# Tuning a minibinder against glutathione S-transferase

The target is a glutathione S-transferase from Betaproteobacteria.

Target sequence: MKNLTLYTYPKSRGISVVWMLKECGATFDTVLLSYGDTTQSPDHLAVKSADYLAVNPMGKVPALKADDTVITEAAAIVTFLAEQFPERGLIPAAGSLARGEYYRWLCFAINLEYAAFDRRDQTTSDAERHKRIGYGDCDTAFGVLRDHLARHDFIVGKQFSALDIYYTMLLVQFTRVMPVEGIACDVFDAYIARHTARAAFGETMAWVEAEMAKMG

Starting binder sequence: GKLSLEEIIEIAREYLQEKKDADDDDIDDEDDEEAKSAARDARKYDLFYLELMLIHLENQFKEEMREKRRRR

The predicted pose of the binder on its target:
């Protein structure tokens, strides 16, 4: 078993990695991070500190250290963890066709995020820019997801995977936290409700509460 | 405790809406651009956590209602 250390701010998108760790039944250590001024909070590191930038040069959370290897990017982290606990069935078998679908949806999630941020931020539309940018337009991308989830309970196959954690958090972000106009729908609401009803999600929320209490 | 789960959910919804409505007023008064950026990050993460907590509470409420109907 690898020694796992999670570098995160408890309220951040790093919640997806904690949820994944709970689904895995993994034990892990935590290094608490903050954004902004840390001179008033000696119990955690600043995300822009030299100590943390040595772990993740982007100065962002989450980062997972497994033994001597640091893995960044939440999507990569949850996929790595799914492979470390194969008995949990959180990723299709290596070499399977379903694993190909897993990679497709993993990459697609990143495209969805960029498309959503472009619309939310009202980035100036430029036909030449859209031709160069690979994620397409926001309505098309979320339409593809909506149609898929209207017919399937899970992103891939017939069982819960690491992608359902990632996509649930993505949808909460863009339909509730920072809603993107025209995206929310009953299909996404049902998908969110289905997966957040899992015991590991509740355990994750309890973890966030306990860790935030340590930061005062 | 003293409050029902339904009452806690309503309080959480009201609090969340208040945080959304007050979003940029205090931040826009700050002259320091680094302080503004940090405040926006803090607000974003607070809202993210609050939405997830509300979802969690709503799931617990649905389970309580399901248990009540089963015993009727």

All structures and binding effects described here are computed predictions, not laboratory measurements.

## Along the binder's second helix

Let's talk about tyrosine in place of Leu47 and methionine in place of Tyr49, both on the binder's second helix. The pair is predicted to hurt binding, so the starting sequence remains our working design. Tyr47 only grazes target Val177, as leucine does. Met49 still lies against target Lys11 and Val208 but loses the ring's contact with Met205, and binder Glu51 loses its salt bridge to target Arg176. A broad ring may cover this patch better than a slender chain.

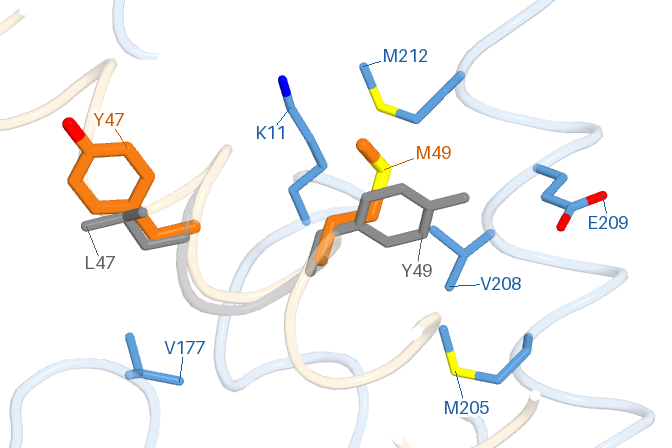
Methionine in place of Tyr49 and tyrosine in place of Leu47, with old side chains gray, new ones orange, and target residues including Lys11, Val177, Met205 and Val208 blue. The close-ups each come from a single predicted structure, whose polar contacts are dashed; the text goes by what most predictions agree on, which may be fewer bonds.

If threonine in place of Tyr45 and aspartate in place of Phe48 are tested, the variant is expected to come out far behind the working design. Tyr45 normally rests on the target's loop residues Tyr9, Lys11, Ser12 and Tyr35, while Phe48 nestles among target Ser12, Arg13, Ile15 and Val177. The variant cannot be placed reliably, so there are no new contacts to read. Burying a charge where a greasy ring belongs is a plausible cause.

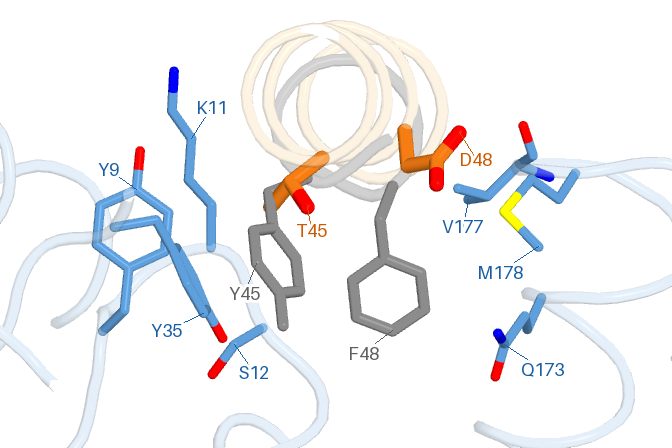
Aspartate in place of Phe48 and threonine in place of Tyr45, with target Tyr9, Ser12, Tyr35 and Val177.

After putting serine in place of His56 and phenylalanine in place of Asn59, we get a binder predicted to hold more loosely. His56 lies against target Gly202 and Met205, whereas the shorter serine scarcely reaches the surface. Phe59 meets target Ala197 but cannot supply asparagine's hydrogen bonds to target Thr196. Either loss could matter.

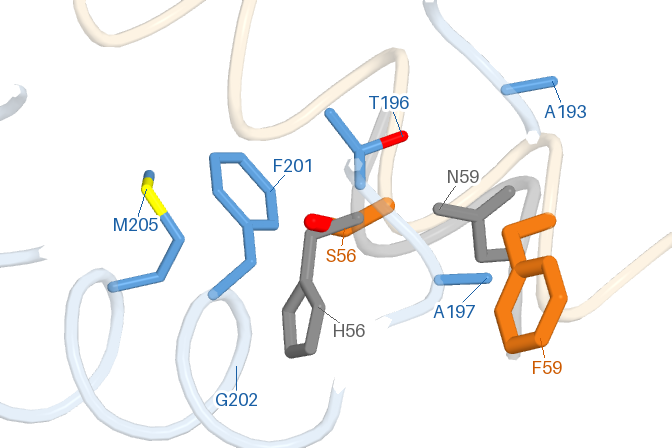
Phenylalanine in place of Asn59 and serine in place of His56, with target Thr196, Ala197, Gly202 and Met205.

## The Tyr9 loop and the Thr196 helix of the target

Let's talk about asparagine in place of Tyr45 and isoleucine in place of Leu47. Together they help predicted binding, and both enter the working design. Asn45 keeps contact with target Tyr9, Lys11 and Ser12, though packing against Tyr35 drops away, as does binder Lys44's contact with target Met178. Isoleucine, which branches closer to the backbone, settles against target Val177 where leucine only brushes it. That snugger hydrophobic fit may outweigh the losses, but neither mutation is tested alone.

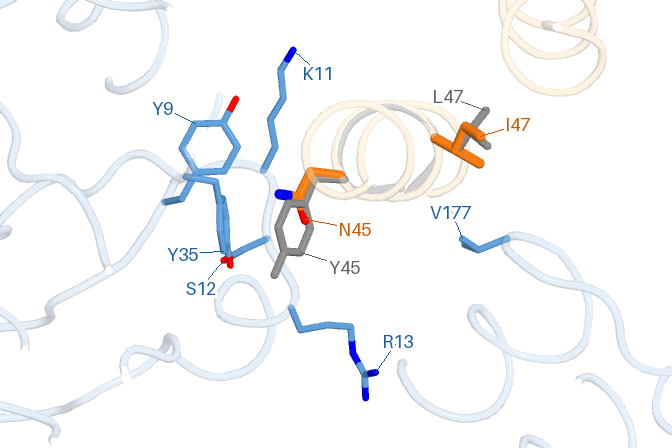
Asparagine in place of Tyr45 and isoleucine in place of Leu47, with target Tyr9, Lys11, Ser12 and Val177.

If we test phenylalanine in place of Asp23 and histidine in place of Asn59, the result should come out ahead, according to the prediction. Both are carried forward. Position 23, on the first helix, has no steady target contact before or after. His59 retains the hydrogen bonds to target Thr196, adds others to the backbone of Ala193 and Ala197, and lays its ring against these residues. This wider grip may contribute, and the gain comes even though binder Glu51 and Glu58 lose their salt bridges to target Arg176.

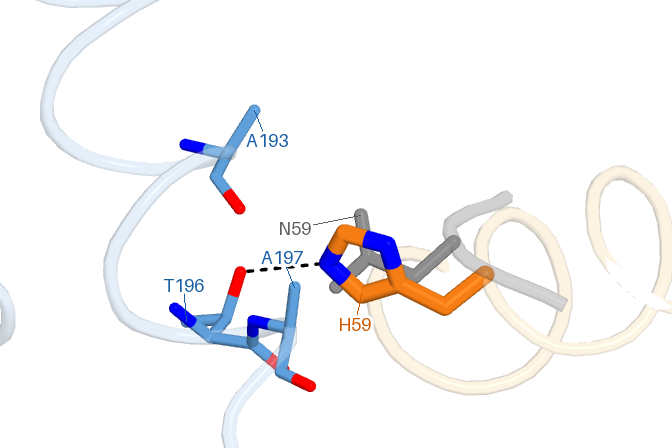
Histidine in place of Asn59, with target Ala193, Thr196 and Ala197.

After taking phenylalanine in place of Asn45 and tyrosine in place of His56, the binder is expected to bind as before, and neither is kept. In the current working design, Asn45 touches and hydrogen-bonds to target Tyr35. Phenylalanine covers the same loops without that bond, perhaps compensating with its larger surface. Tyr56 simply takes over histidine's contacts with target Gly202 and Met205.

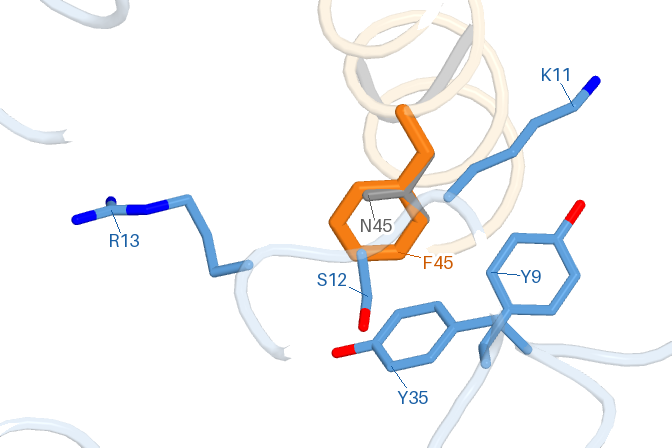
Phenylalanine in place of Asn45, with target Tyr9, Lys11, Ser12 and Tyr35.

Let's talk about methionine in place of Asn45 and asparagine in place of His59. Predicted binding hardly changes, so the working design stands. Met45 keeps the loop packing but not the hydrogen bond to target Tyr35. Asn59 still bonds to target Thr196 while giving up the backbone bonds to Ala193 and Ala197. That cautions against crediting histidine alone for the earlier gain.

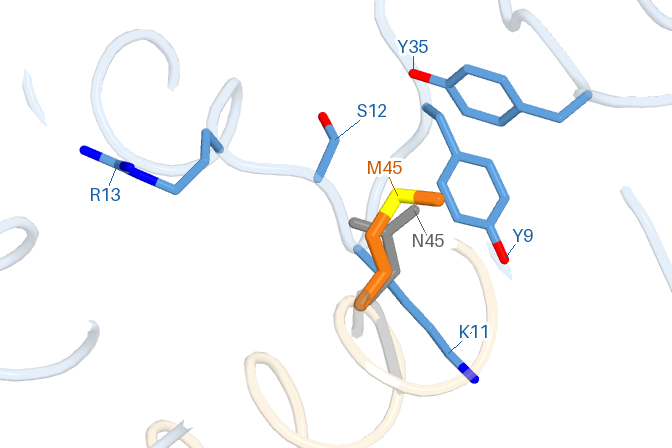
Methionine in place of Asn45, with target Tyr9, Lys11, Ser12 and Tyr35.

If arginine in place of Met53 and phenylalanine in place of His59 are tested, the expected result is level with the working design, which stays put. Arg53 trades packing against target Met205 and Glu209 for a salt bridge to Glu209. Phe59 loses histidine's hydrogen bonds and touches only target Ala197, while binder Glu51 regains its bridge to target Arg176. The new charge pairs may offset the missing bonds.

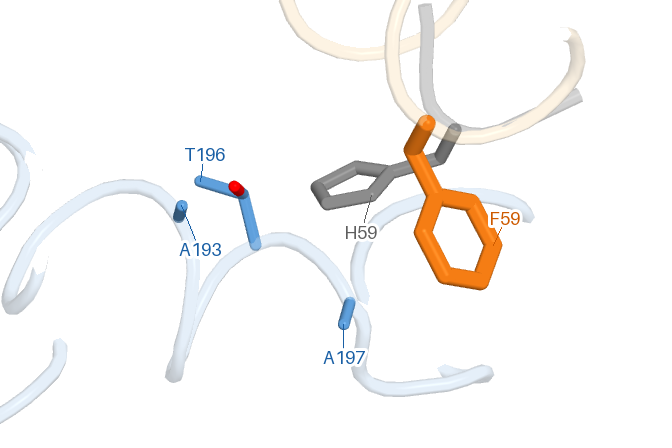
Phenylalanine in place of His59, with target Ala193, Thr196 and Ala197.

After proline goes in place of Lys20 and methionine in place of His59, modelled binding is far looser. Neither newcomer holds a steady target contact. Lys20's hydrogen bond to the backbone of target Arg176 disappears, along with the whole His59 network. Proline also lacks the backbone amide hydrogen that a helix relies on, so it may distort the binder's first helix.

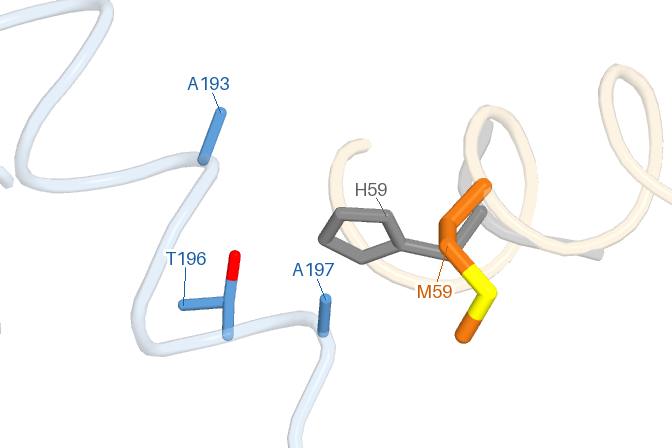
Methionine in place of His59, with target Ala193, Thr196 and Ala197.

## Around target Arg176 and Val177

Let's talk about leucine in place of Lys20, aspartate in place of Asn45 and leucine in place of Ile47. This combination is predicted to hurt binding. Asp45 preserves asparagine's contacts, but Leu47 slips back to grazing target Val177. Leu20 reaches that valine at the cost of the backbone bond to target Arg176, and the binder's own Arg13 now sits near that arginine. Looser packing at 47, the lost bond and repulsion between positive charges could all contribute.

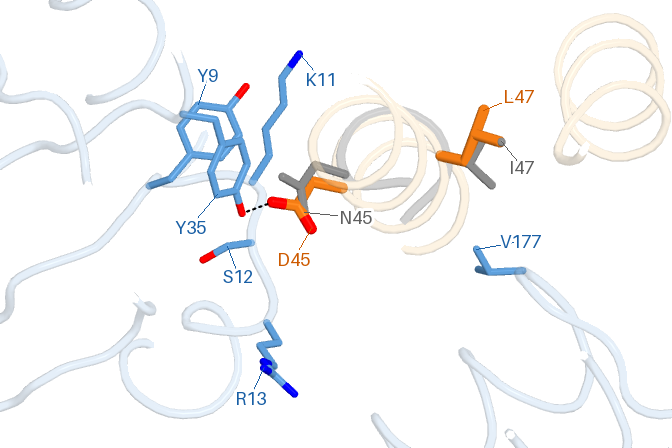
Aspartate in place of Asn45 and leucine in place of Ile47, with target Tyr9, Lys11, Tyr35 and Val177.

If tryptophan in place of Phe48 and phenylalanine in place of Leu52 are tested, the prediction puts them behind the working design. Trp48 adds a hydrogen bond to the backbone of target Ser12 and a contact with Gln173. Phe52 keeps leucine's target partners Met169, Val172, Phe201 and Met205. Yet both lose target Ile15, suggesting that the bulkier pair seats less well in this hydrophobic pocket.

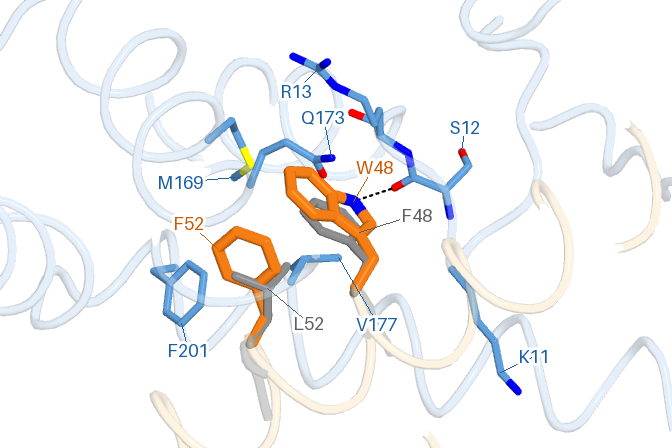
Tryptophan in place of Phe48 and phenylalanine in place of Leu52, with target Ser12, Met169, Gln173 and Phe201.

After we put serine in place of Asp41 and serine in place of Glu51, computed binding stays about the same, and neither is adopted. Ser41 picks up a contact with target Tyr35 that aspartate lacks. Ser51 only skims target Arg176 and Val177, where glutamate rests against both. The effects may cancel, or both may be small.

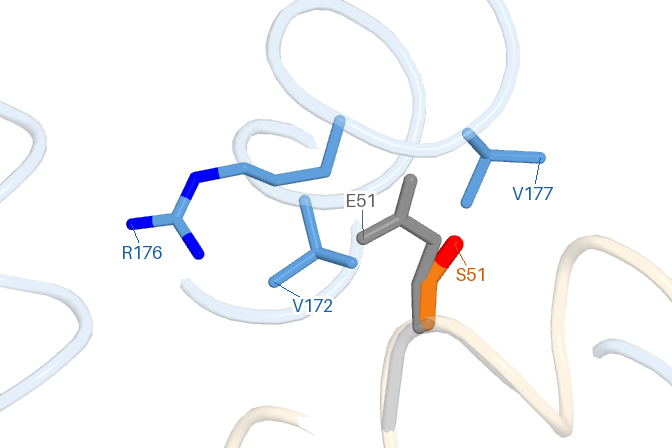
Serine in place of Glu51, with target Val172, Arg176 and Val177.

## Target Met205 and its neighbours

Let's talk about histidine in place of Asn45, tyrosine in place of Asp46 and aspartate in place of Tyr49. They hurt predicted binding badly, leaving no trustworthy bound arrangement to inspect. In the working design, Asn45 sits on the target's loops, Asp46 pairs with target Lys11, and Tyr49 spans target Lys11, Met205 and Val208. Removing the salt bridge while putting a charge against a largely hydrophobic patch may explain the drop.

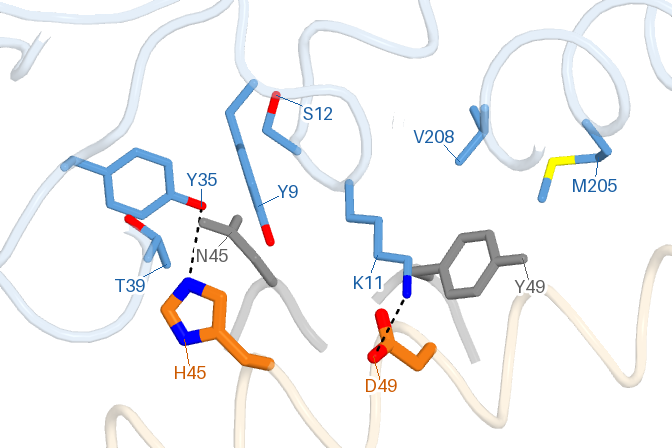
Histidine in place of Asn45 and aspartate in place of Tyr49, with target Lys11, Tyr35, Met205 and Val208.

If serine in place of His56 and phenylalanine in place of His59 are tested, the variant is expected to trail the working design. Ser56 gives up the packing against target Gly202 and Met205, and Phe59 loses the hydrogen bonds around target Thr196. Restored salt bridges from binder Glu51 and Glu58 to target Arg176 do not rescue it. Since Phe59 is tolerated alongside Arg53, suspicion falls on the small serine, although that arginine could be masking a cost.

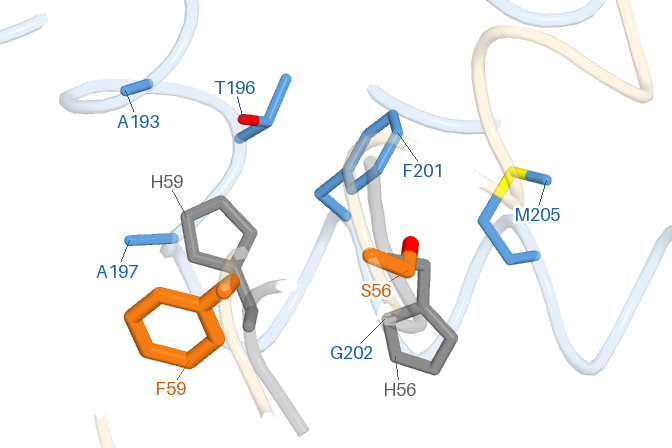
Phenylalanine in place of His59 and serine in place of His56, with target Thr196, Ala197, Gly202 and Met205.

After receiving arginine in place of Glu34 and isoleucine in place of Leu52, the binder is predicted to bind more loosely. Arg34 forms a salt bridge with target Asp37, where glutamate has no steady partner. Ile52 keeps target Ile15, Met169 and Met205 but loses Val172 and Phe201. Leucine and isoleucine are the same size, so the pocket may be sensitive to where the side chain branches.

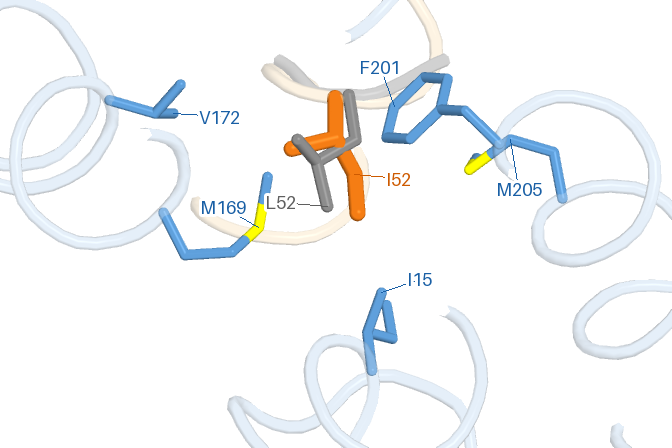
Isoleucine in place of Leu52, with target Ile15, Met169, Val172, Phe201 and Met205.

Let's talk about serine in place of Ala38, asparagine in place of Glu51 and alanine in place of Leu52. Modelled binding suffers. Position 38 still just brushes target Gly36, and Asn51 maintains contact with target Arg176 and Val177. Ala52, however, reaches only target Met205 out of all leucine's partners. An underfilled pocket is the most natural reading.

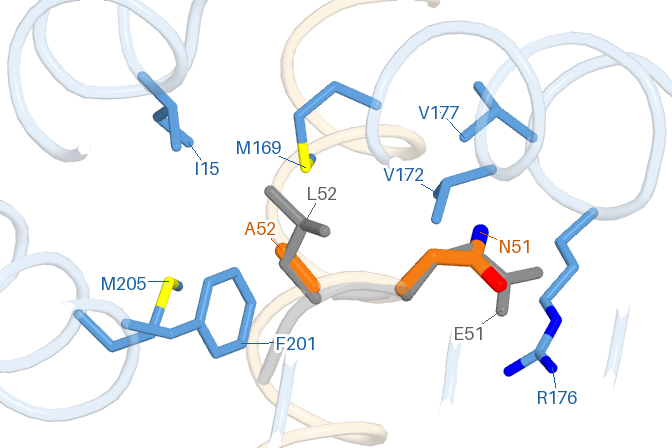
Alanine in place of Leu52 and asparagine in place of Glu51, with target Ile15, Met169, Arg176, Phe201 and Met205.

## The rim of the interface

If arginine in place of Lys44 and leucine in place of Met53 are tested, predicted binding should be level with the working design, which is retained. Lys44 sits close to the like charge of target Arg120, whereas Arg44 leans on target Met178. Leu53 loses target Glu209 and hardly reaches Met205. A gain at one spot may balance a loss at the other.

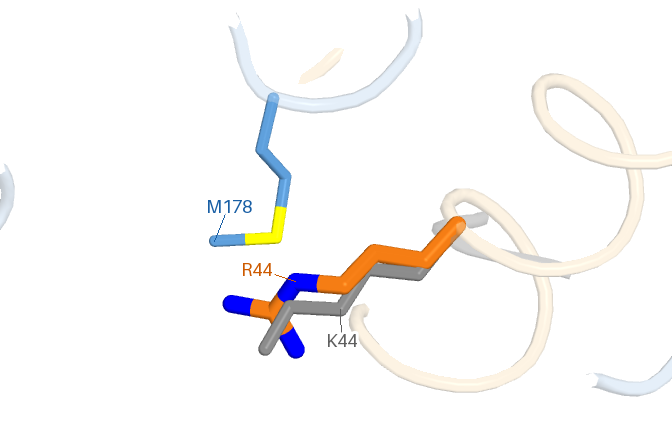
Arginine in place of Lys44, with target Met178.

After putting leucine in place of Ala42, glutamate in place of Asp46 and arginine in place of Met53, we get a binder predicted to bind tighter, and all three stay. Leu42 reaches the rings of target Tyr9 and Tyr35, where alanine makes no steady contact. The longer Glu46 keeps the salt bridge to target Lys11 and also lies against it. Elsewhere, binder Lys44 gains target Met178 and binder Phe48 gains target Val172. Arg53 only skims target Met205 and Glu209, so added loop packing seems the likelier explanation, though the mutations are not separated.

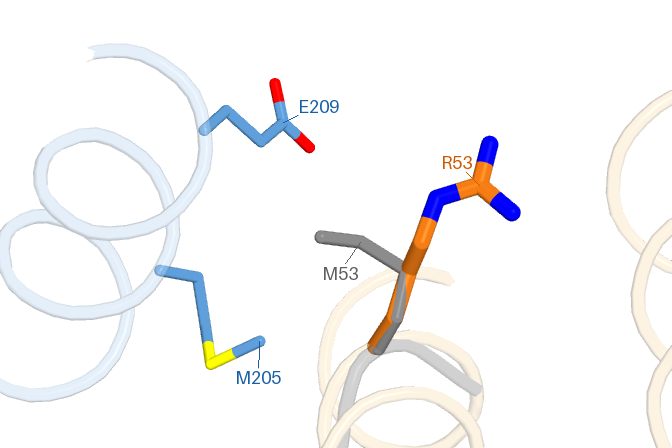
Arginine in place of Met53, with target Met205 and Glu209.

## The whole interface

This last variant is the best overall, with a confidently modelled interface and predicted binding far better than at the start. It carries Phe23, Leu42, Asn45, Glu46, Ile47, Arg53 and His59, and in this complex Phe23 rests against target Met178.

Final binder sequence: GKLSLEEIIEIAREYLQEKKDAFDDDIDDEDDEEAKSAARDLRKNEIFYLELRLIHLEHQFKEEMREKRRRR

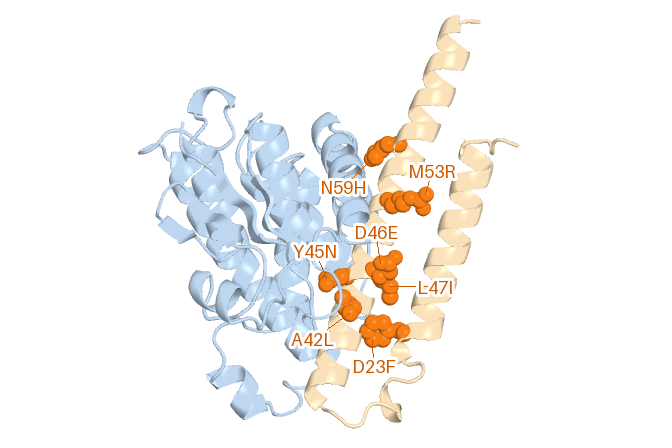
The final complex, with the target pale blue, the binder pale orange and side chains that differ from the start as orange spheres.

The predictions favor a helix with a closely fitted hydrophobic centre. Binder Phe48 and Leu52 fill the pocket around target Ile15, Met169 and Val172, flanked by binder Ile47 on target Val177 and binder Tyr49 across target Lys11, Met205 and Val208. A ring at position 56, histidine or tyrosine, suits target Gly202 and Met205.

Around that centre, the favored design puts leucine at 42 against the target's loop tyrosines, an acidic side chain at 46 beside target Lys11, and hydrogen-bond donors at 20 and 59 facing the target's backbone. Position 45 accepts asparagine, phenylalanine or methionine, and positions 51 and 53 also appear forgiving.

The predictions argue against aspartate at 48 or 49, a bulkier pair at 48 and 52, a smaller or differently branched residue at 52, serine at 56 and proline at 20, though each is seen only in combination. In these variants, an extra salt bridge at the edge does not make up for a poorer fit in the middle.